# A nanobody against nucleotide pyrophosphohydrolase

A helical glutamate, set between a tryptophan and a run of further acidic residues, marks the site where this nanobody is modelled on its target, a nucleotide pyrophosphohydrolase. The structures and all effects on binding are computed, not measured.

Target sequence: MRHYGELEALVIAWAAQKGILENGTPRAQAMKTWEETDELITAIENDNREEVIDALGDILVTIIIQAEMQGLKLVDCLESAYNVIAKRTGKMVDGQFVKDK

Starting nanobody: QVQLVESGGGLVQTGDSLRLSCAASGRTLSEYDMGWFRQAPGKERELVAAIRGRRGRTYYADFAKGRFTISRDNAKNMLYLRMSSLKPEDTAVYYCAAADEYFSMLVREQYTYWGQGTQVTVSS

In silico complex, binder last:
Amino acid sequence: MRHYGELEALVIAWAAQKGILENGTPRAQAMKTWEETDELITAIENDNREEVIDALGDILVTIIIQAEMQGLKLVDCLESAYNVIAKRTGKMVDGQFVKDK
Amino acid sequence: QVQLVESGGGLVQTGDSLRLSCAASGRTLSEYDMGWFRQAPGKERELVAAIRGRRGRTYYADFAKGRFTISRDNAKNMLYLRMSSLKPEDTAVYYCAAADEYFSMLVREQYTYWGQGTQVTVSS
């Protein structure tokens, strides 16, 4: 099984080879993330484990490519978000975390 | 490389139904996201409906919802657009188009392969 960092680099190389980085735009790539998220919802509603696995991978691929288009390291984005959520207090309401105040 | 050929256009009356067909050759349609576009005189080409290659999920422009149905037959390598309750404003040249699955099917500029178009004219 390949390490996450290796897979991320392979995705970026693949996107370059396919012309996604040259011919795509950040907005169009965000639309693709939306499409893949919609596929995940369908997979969940259909209780289809194989399609859930595929959709989660596809969403992550689109986010990796978006970060590359923006000149960002995705791990830095994740760390920034984690630093915020690690300081939050709150509780779960209706299956979602609701922060205090 | 895929070649796309539309058929089924013609002159119809307001309220009629019509089915457009798109025959693909060179590659299997299920490997592509597919779309129908239309272009009225003096207007930009606009998305009518799209269908995902792998799982067949569909999208419709607001004007098409409830009236048009995109579908495909993978065994025949055919894409279809069934149009019902046709109106004069549906008059346009209709194009079949294909995009690689890693591009957005909602973005016209990301469609690589296009048919020649088929004219649909809806009279009053």

Numbering runs sequentially along each chain, without an antibody scheme. Each step is made from, and compared with, the best design so far.

## CDR3 along the target helix

Step 1 combines S104K, L106E and Q110T in CDR3. Ser104 hydrogen-bonds to target Glu35, Leu106 rests against target Met31 and Glu35, and Gln110 grazes target Gly24 and Ala28. The binder bearing all three is predicted to fall far behind the starting design. The model cannot place it reliably. A long lysine or an acid beside Glu35 could be responsible, but the effects cannot be separated.

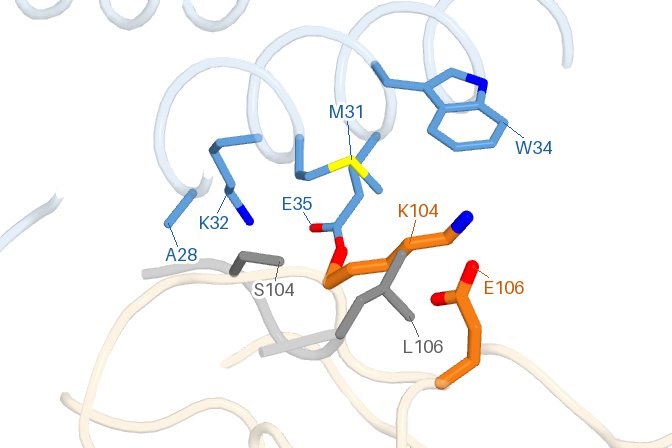
S104K and L106E near target Met31, Lys32 and Glu35, with old side chains gray, new ones orange and target residues blue. Here and below, any dashes link polar atoms that lie close in one sampled model; the description keeps to bonds found in a majority of the models.

Step 2 is M105Q, at a CDR3 residue that hydrogen-bonds to target Glu35 through its backbone. If edited this way, the binder is expected to bind much less strongly. No dependable pose emerges. Glutamine has the same backbone, so its polar side chain may disturb the loop.

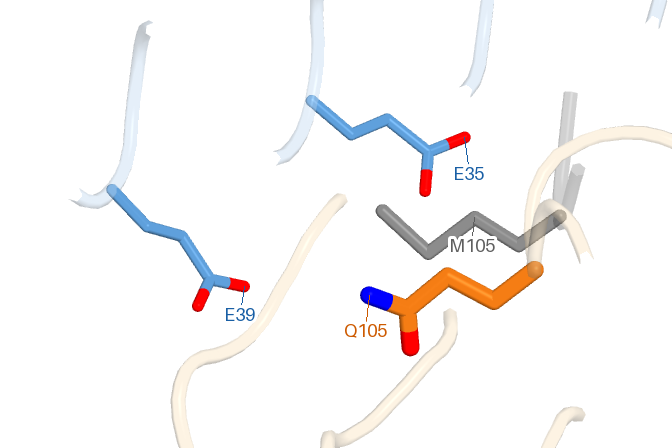
M105Q beside target Glu35 and Glu39.

Step 3, L106S, shortens the leucine lying against target Met31 and Glu35. With serine installed, the design is predicted to be an inferior binder. Its placement is uncertain, but serine probably covers too little of the methionine's nonpolar surface.

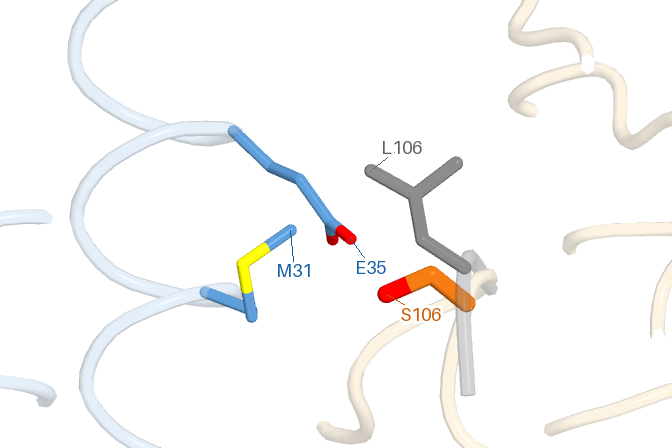
L106S beside target Met31 and Glu35.

Step 4 combines L29I in CDR1, G53A in CDR2 and M105A. Leu29 and Gly53 have no consistent target contact, while Met105 makes its backbone bond to target Glu35. The binder bearing these substitutions outperforms the starting design in the prediction, and all three are carried forward. Ala105 keeps the bond, Ile29 and Ala53 remain out of contact, and binder Arg54 gains a salt bridge to target Asp54. The loops may settle more favorably, though no single substitution can be credited.

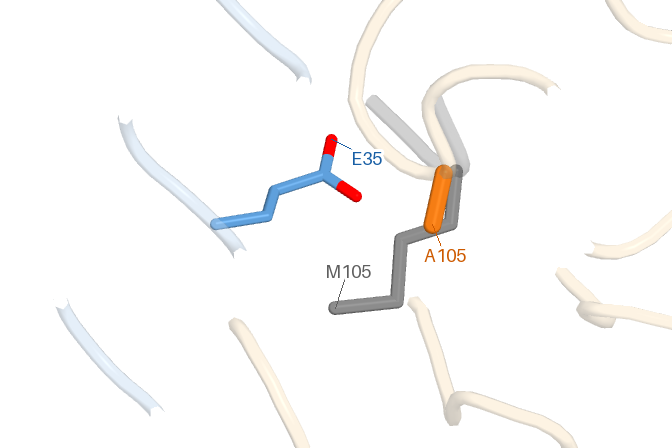
M105A beside target Glu35.

## The acidic patch and the CDR1 edge

Step 5 is R54K in CDR2, where the arginine forms salt bridges with target Asp54 and Asp58. Edited this way, the binder is expected to bind more strongly, and Lys54 is carried forward. It pairs with target Glu36 and Asp58 and lies against Glu39. Lysine keeps the positive charge in a slimmer group, which may fit better among these carboxylates.

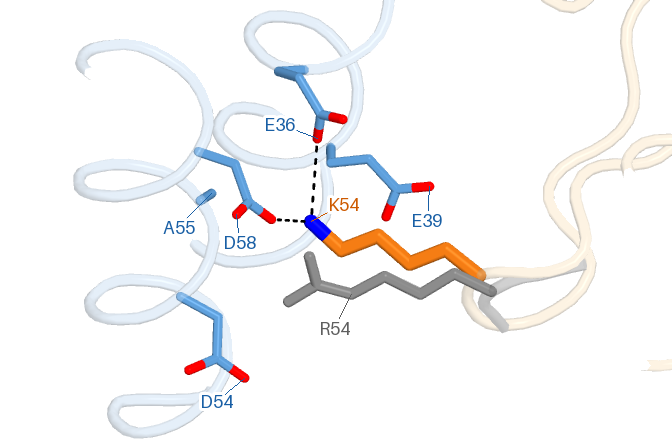
R54K among target Glu36, Glu39, Asp54 and Asp58.

Step 6, R55M, replaces the neighboring arginine, which pairs with target Glu51 and Asp54. With methionine installed, the design is computed to be a poorer binder. Met55 touches target Glu39, Thr42 and Glu51, while binder Tyr59 loses its packing on target Asp38. Binder Arg52 and Lys54 gain salt bridges, but neither these nor the neutral packing seem to replace the lost charge.

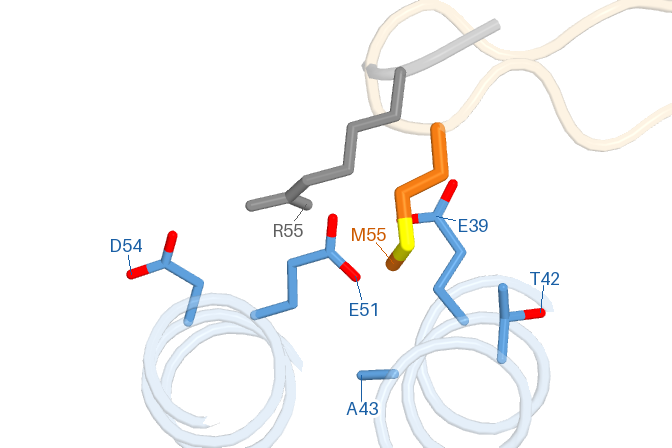
R55M near target Glu39, Thr42, Glu51 and Asp54.

Step 7 is T28S, at a CDR1 position without lasting target contact. The binder bearing it is predicted to perform like the best design so far, and Thr28 stays. Serine also makes no stable contact, so the missing methyl group probably matters little.

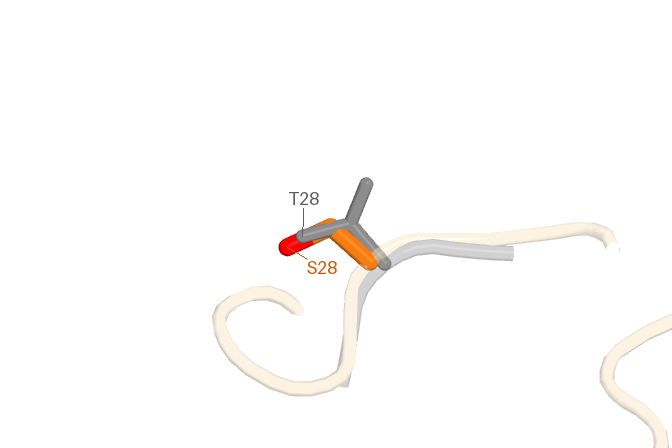
T28S, with no target residue near enough to draw.

## CDR3 and its nonpolar neighbors

Step 8, V107F, enlarges a CDR3 valine that sits against target Ala28 and Met31. If so edited, the binder is expected to bind far less strongly. Phenylalanine retains both partners and reaches target Arg27. The ring may fit awkwardly against the helix, since touching more residues need not mean fitting better.

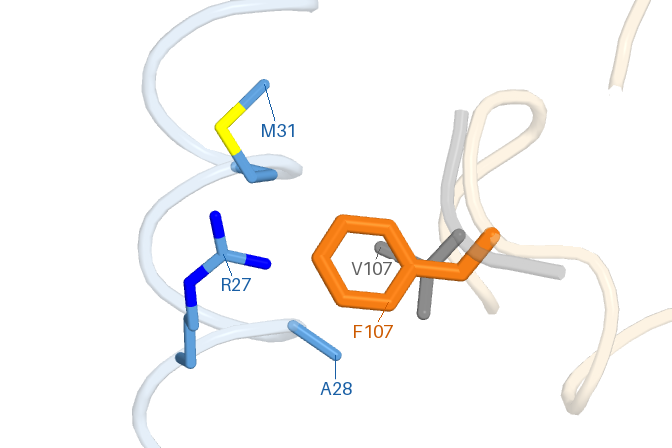
V107F against target Arg27, Ala28 and Met31.

Step 9 is A105N, at the alanine whose backbone bonds to target Glu35. With asparagine installed, the design is predicted to be a weaker binder. The bond survives and binder Asp33 gains a salt bridge to target Lys32, but binder Tyr59 stops packing on target Asp38. Together with glutamine, this suggests that polar amides suit the position poorly.

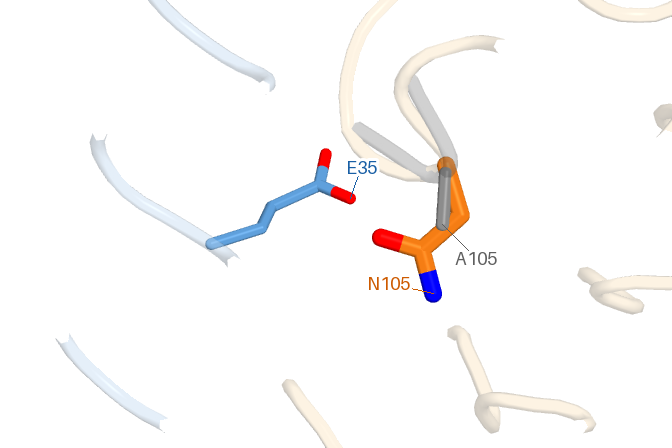
A105N beside target Glu35.

Step 10 combines R52W, Y102V and F103L. Arg52 pairs with target Glu36 and Glu39, close to the like-charged Lys32. Tyr102 covers target Trp14, Lys18 and Ile20, while Phe103 touches Ile20 and bonds to Lys32 through its backbone. The binder bearing this set is predicted to fall far short of the best design so far. It has no reliable pose, and the lost charge, the added bulk or the missing rings could each contribute.

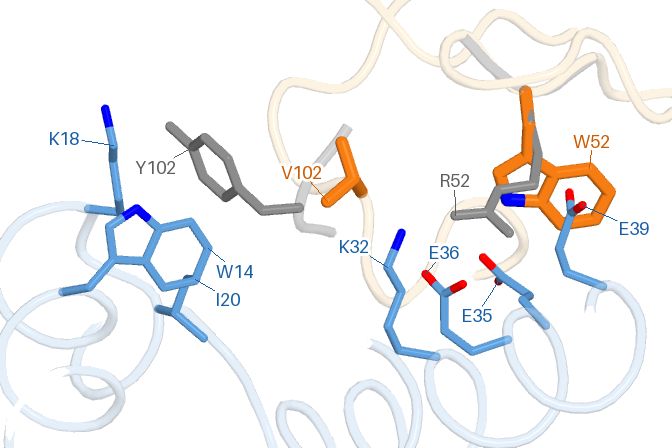
R52W and Y102V laid onto the earlier design's pose, near target Trp14, Lys18, Ile20, Glu36 and Glu39.

Step 11, Y102N, changes only the tyrosine over target Trp14, Lys18 and Ile20. Edited this way, the binder is expected to bind about as strongly, and Tyr102 stays. Asparagine touches just Trp14, while binder Arg52 gains a salt bridge to target Glu35. The ring appears dispensable, or its loss is offset.

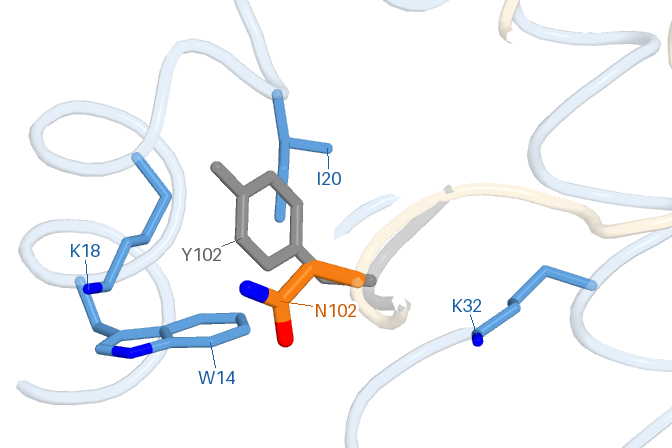
Y102N near target Trp14, Lys18 and Ile20.

Step 12 combines R52K, L106F and V107Y. Arg52 pairs with target Glu36 and Glu39, Leu106 contacts target Met31, Trp34 and Glu35, and Val107 meets target Ala28 and Met31. With these installed, the design is predicted to be an inferior binder. Lys52 pairs with Glu35 instead, and Tyr107 extends to target Arg27. The rings keep the earlier packing partners, but backbone bonds from binder residues 103 and 106 disappear. Crowding may shift CDR3, although the lysine could also be at fault.

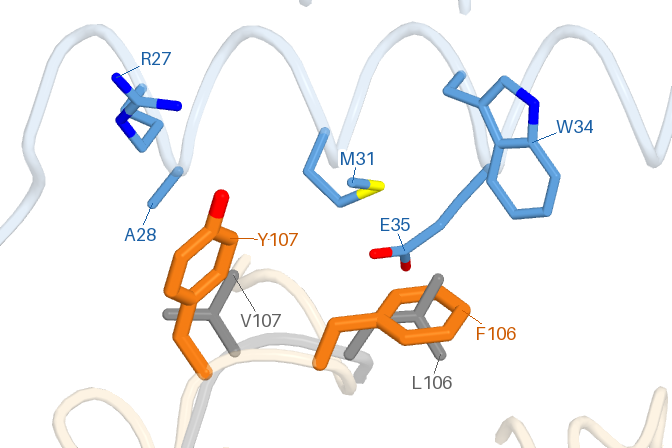
L106F and V107Y against target Arg27, Ala28, Met31, Trp34 and Glu35.

Step 13 is S104N, replacing the serine hydrogen-bonded to target Glu35. The binder bearing it badly underperforms the best design so far in the prediction. Its position on the target is unresolved. Asparagine can also donate hydrogen bonds, so serine's small size and geometry are probably what count.

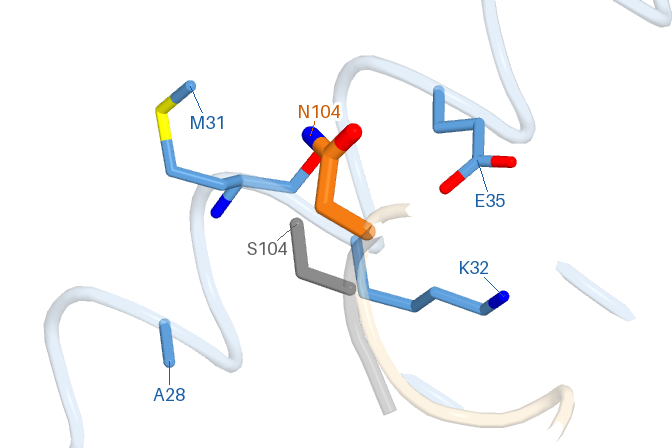
S104N near target Met31, Lys32 and Glu35.

Step 14, Y102R, again replaces the tyrosine over target Trp14, Lys18 and Ile20. If so edited, the binder is expected to bind much less strongly. Arginine touches only Lys18, and binder Arg52 gains a salt bridge to target Glu35. Since neutral asparagine is tolerated, positive charge near target Lys18 and Lys32 is a likelier problem than losing the ring.

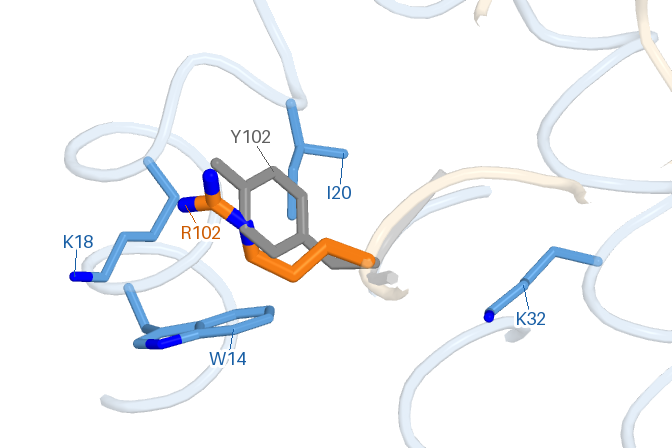
Y102R near target Trp14, Lys18, Ile20 and Lys32.

## The loops facing the carboxylates

Step 15 combines R55K, Y59D and S104D. Arg55 pairs with target Glu51 and Asp54, Tyr59 packs on target Trp34 and hydrogen-bonds to Asp38, and Ser104 bonds to target Glu35. With these installed, the design is predicted to be a far poorer binder. No trustworthy pose is found. Repulsion is plausible, because both new aspartates replace partners of target acids.

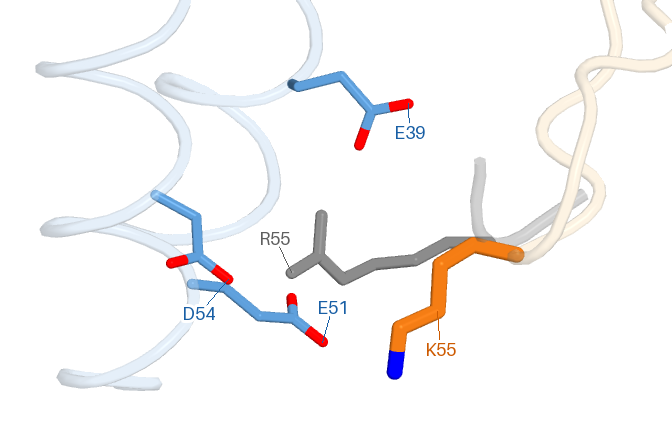
R55K laid onto the earlier design's pose, near target Glu39, Glu51 and Asp54.

Step 16 is D33N in CDR1, where the aspartate lies close to the like-charged target Glu35. The binder bearing it is predicted to outperform the best design so far, and Asn33 is carried forward. Asparagine has no steady target contact, but binder Arg52 now packs and pairs with Glu35. The backbone bond to target Lys32 passes from binder Phe103 to Tyr102. Removing the charge while keeping the shape probably relieves repulsion.

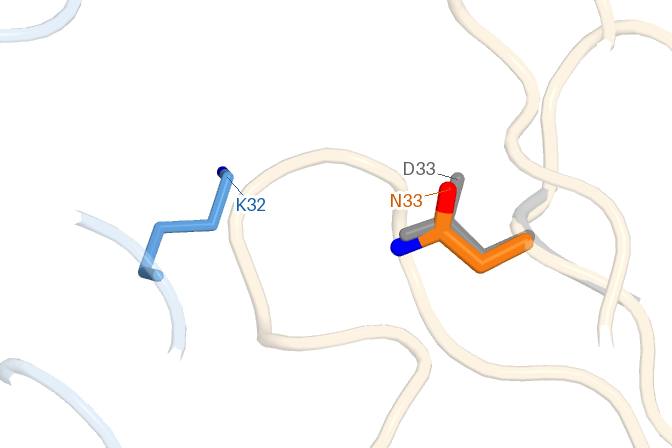
D33N near target Lys32.

Step 17 combines R52S, K54T and Y59L in CDR2. Arg52 pairs with target Glu35, Glu36 and Glu39, Lys54 with target Glu36, Asp54 and Asp58, and Tyr59 contacts target Trp34 and Asp38. Edited this way, the binder is expected to bind far less strongly. Ser52 only brushes Glu39, and Thr54 and Leu59 lose steady contact. Small gains elsewhere apparently cannot replace the combined loss of charge and aromatic packing.

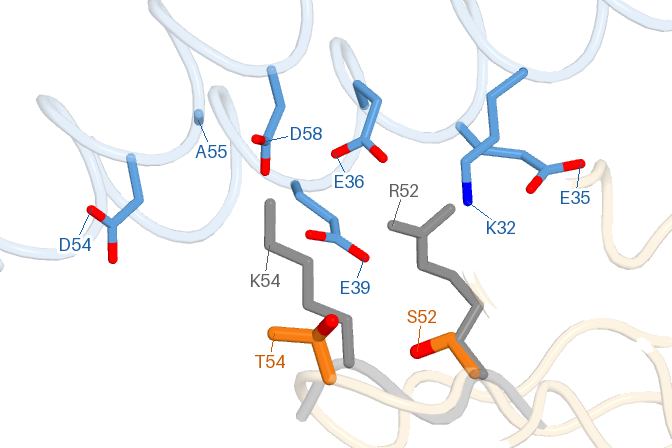
R52S and K54T facing target Glu35, Glu36, Glu39, Asp54 and Asp58.

Step 18, R57F, replaces a CDR2 arginine that pairs with target Asp38 and hydrogen-bonds to Thr42. With phenylalanine installed, the design is computed to be a weaker binder. The ring lies on target Asp38, Glu39 and Thr42, probably covering polar groups without satisfying them.

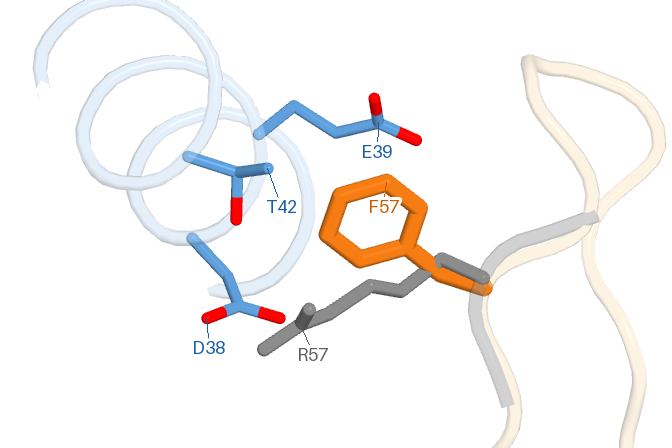
R57F over target Asp38, Glu39 and Thr42.

Step 19 combines R52K, R55K and S104V. Arg52 pairs with target Glu35, Glu36 and Glu39, Arg55 with target Glu39, Glu51 and Asp54, and Ser104 bonds to Glu35. The binder bearing these is predicted to trail the best design so far by a wide margin. It cannot be placed with confidence. Charge is conserved, so the lost hydroxyl or lysine's different geometry may be responsible.

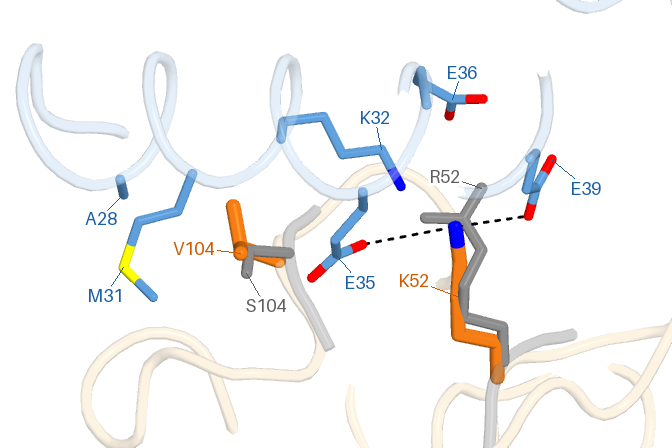
R52K and S104V near target Lys32, Glu35, Glu36 and Glu39.

## The interface as a whole

The best design overall comes from step 16 and carries L29I, D33N, G53A, R54K and M105A. It is predicted to bind far better than the starting nanobody, with moderate confidence in the modelled interface.

Final nanobody: QVQLVESGGGLVQTGDSLRLSCAASGRTISEYNMGWFRQAPGKERELVAAIRAKRGRTYYADFAKGRFTISRDNAKNMLYLRMSSLKPEDTAVYYCAAADEYFSALVREQYTYWGQGTQVTVSS

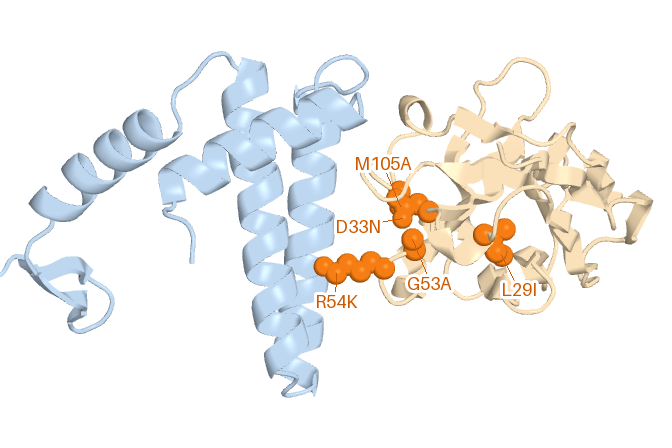
The final complex, with the target pale blue, the binder pale orange and side chains that differ from the start as orange spheres.

The predictions favor a positively charged CDR2 against the target's acidic patch, with arginines at binder positions 52, 55 and 57 and lysine at 54. Binder Tyr59 adds packing on target Trp34 and a hydrogen bond to Asp38, though it is never tested alone. Around target Glu35, they favor serine at binder position 104, alanine over a polar amide at 105, and neutral asparagine at 33. Target Ala28 and Met31 are best met by aliphatic side chains, as in binder Leu106 and Val107.

The predictions disfavor neutral replacements for the CDR2 arginines, acids facing target carboxylates, larger residues at binder position 104 and rings at 107. Positive charge also has to be placed with care: binder position 102, beside target Lys18, accepts tyrosine or asparagine but is predicted to suffer badly with arginine.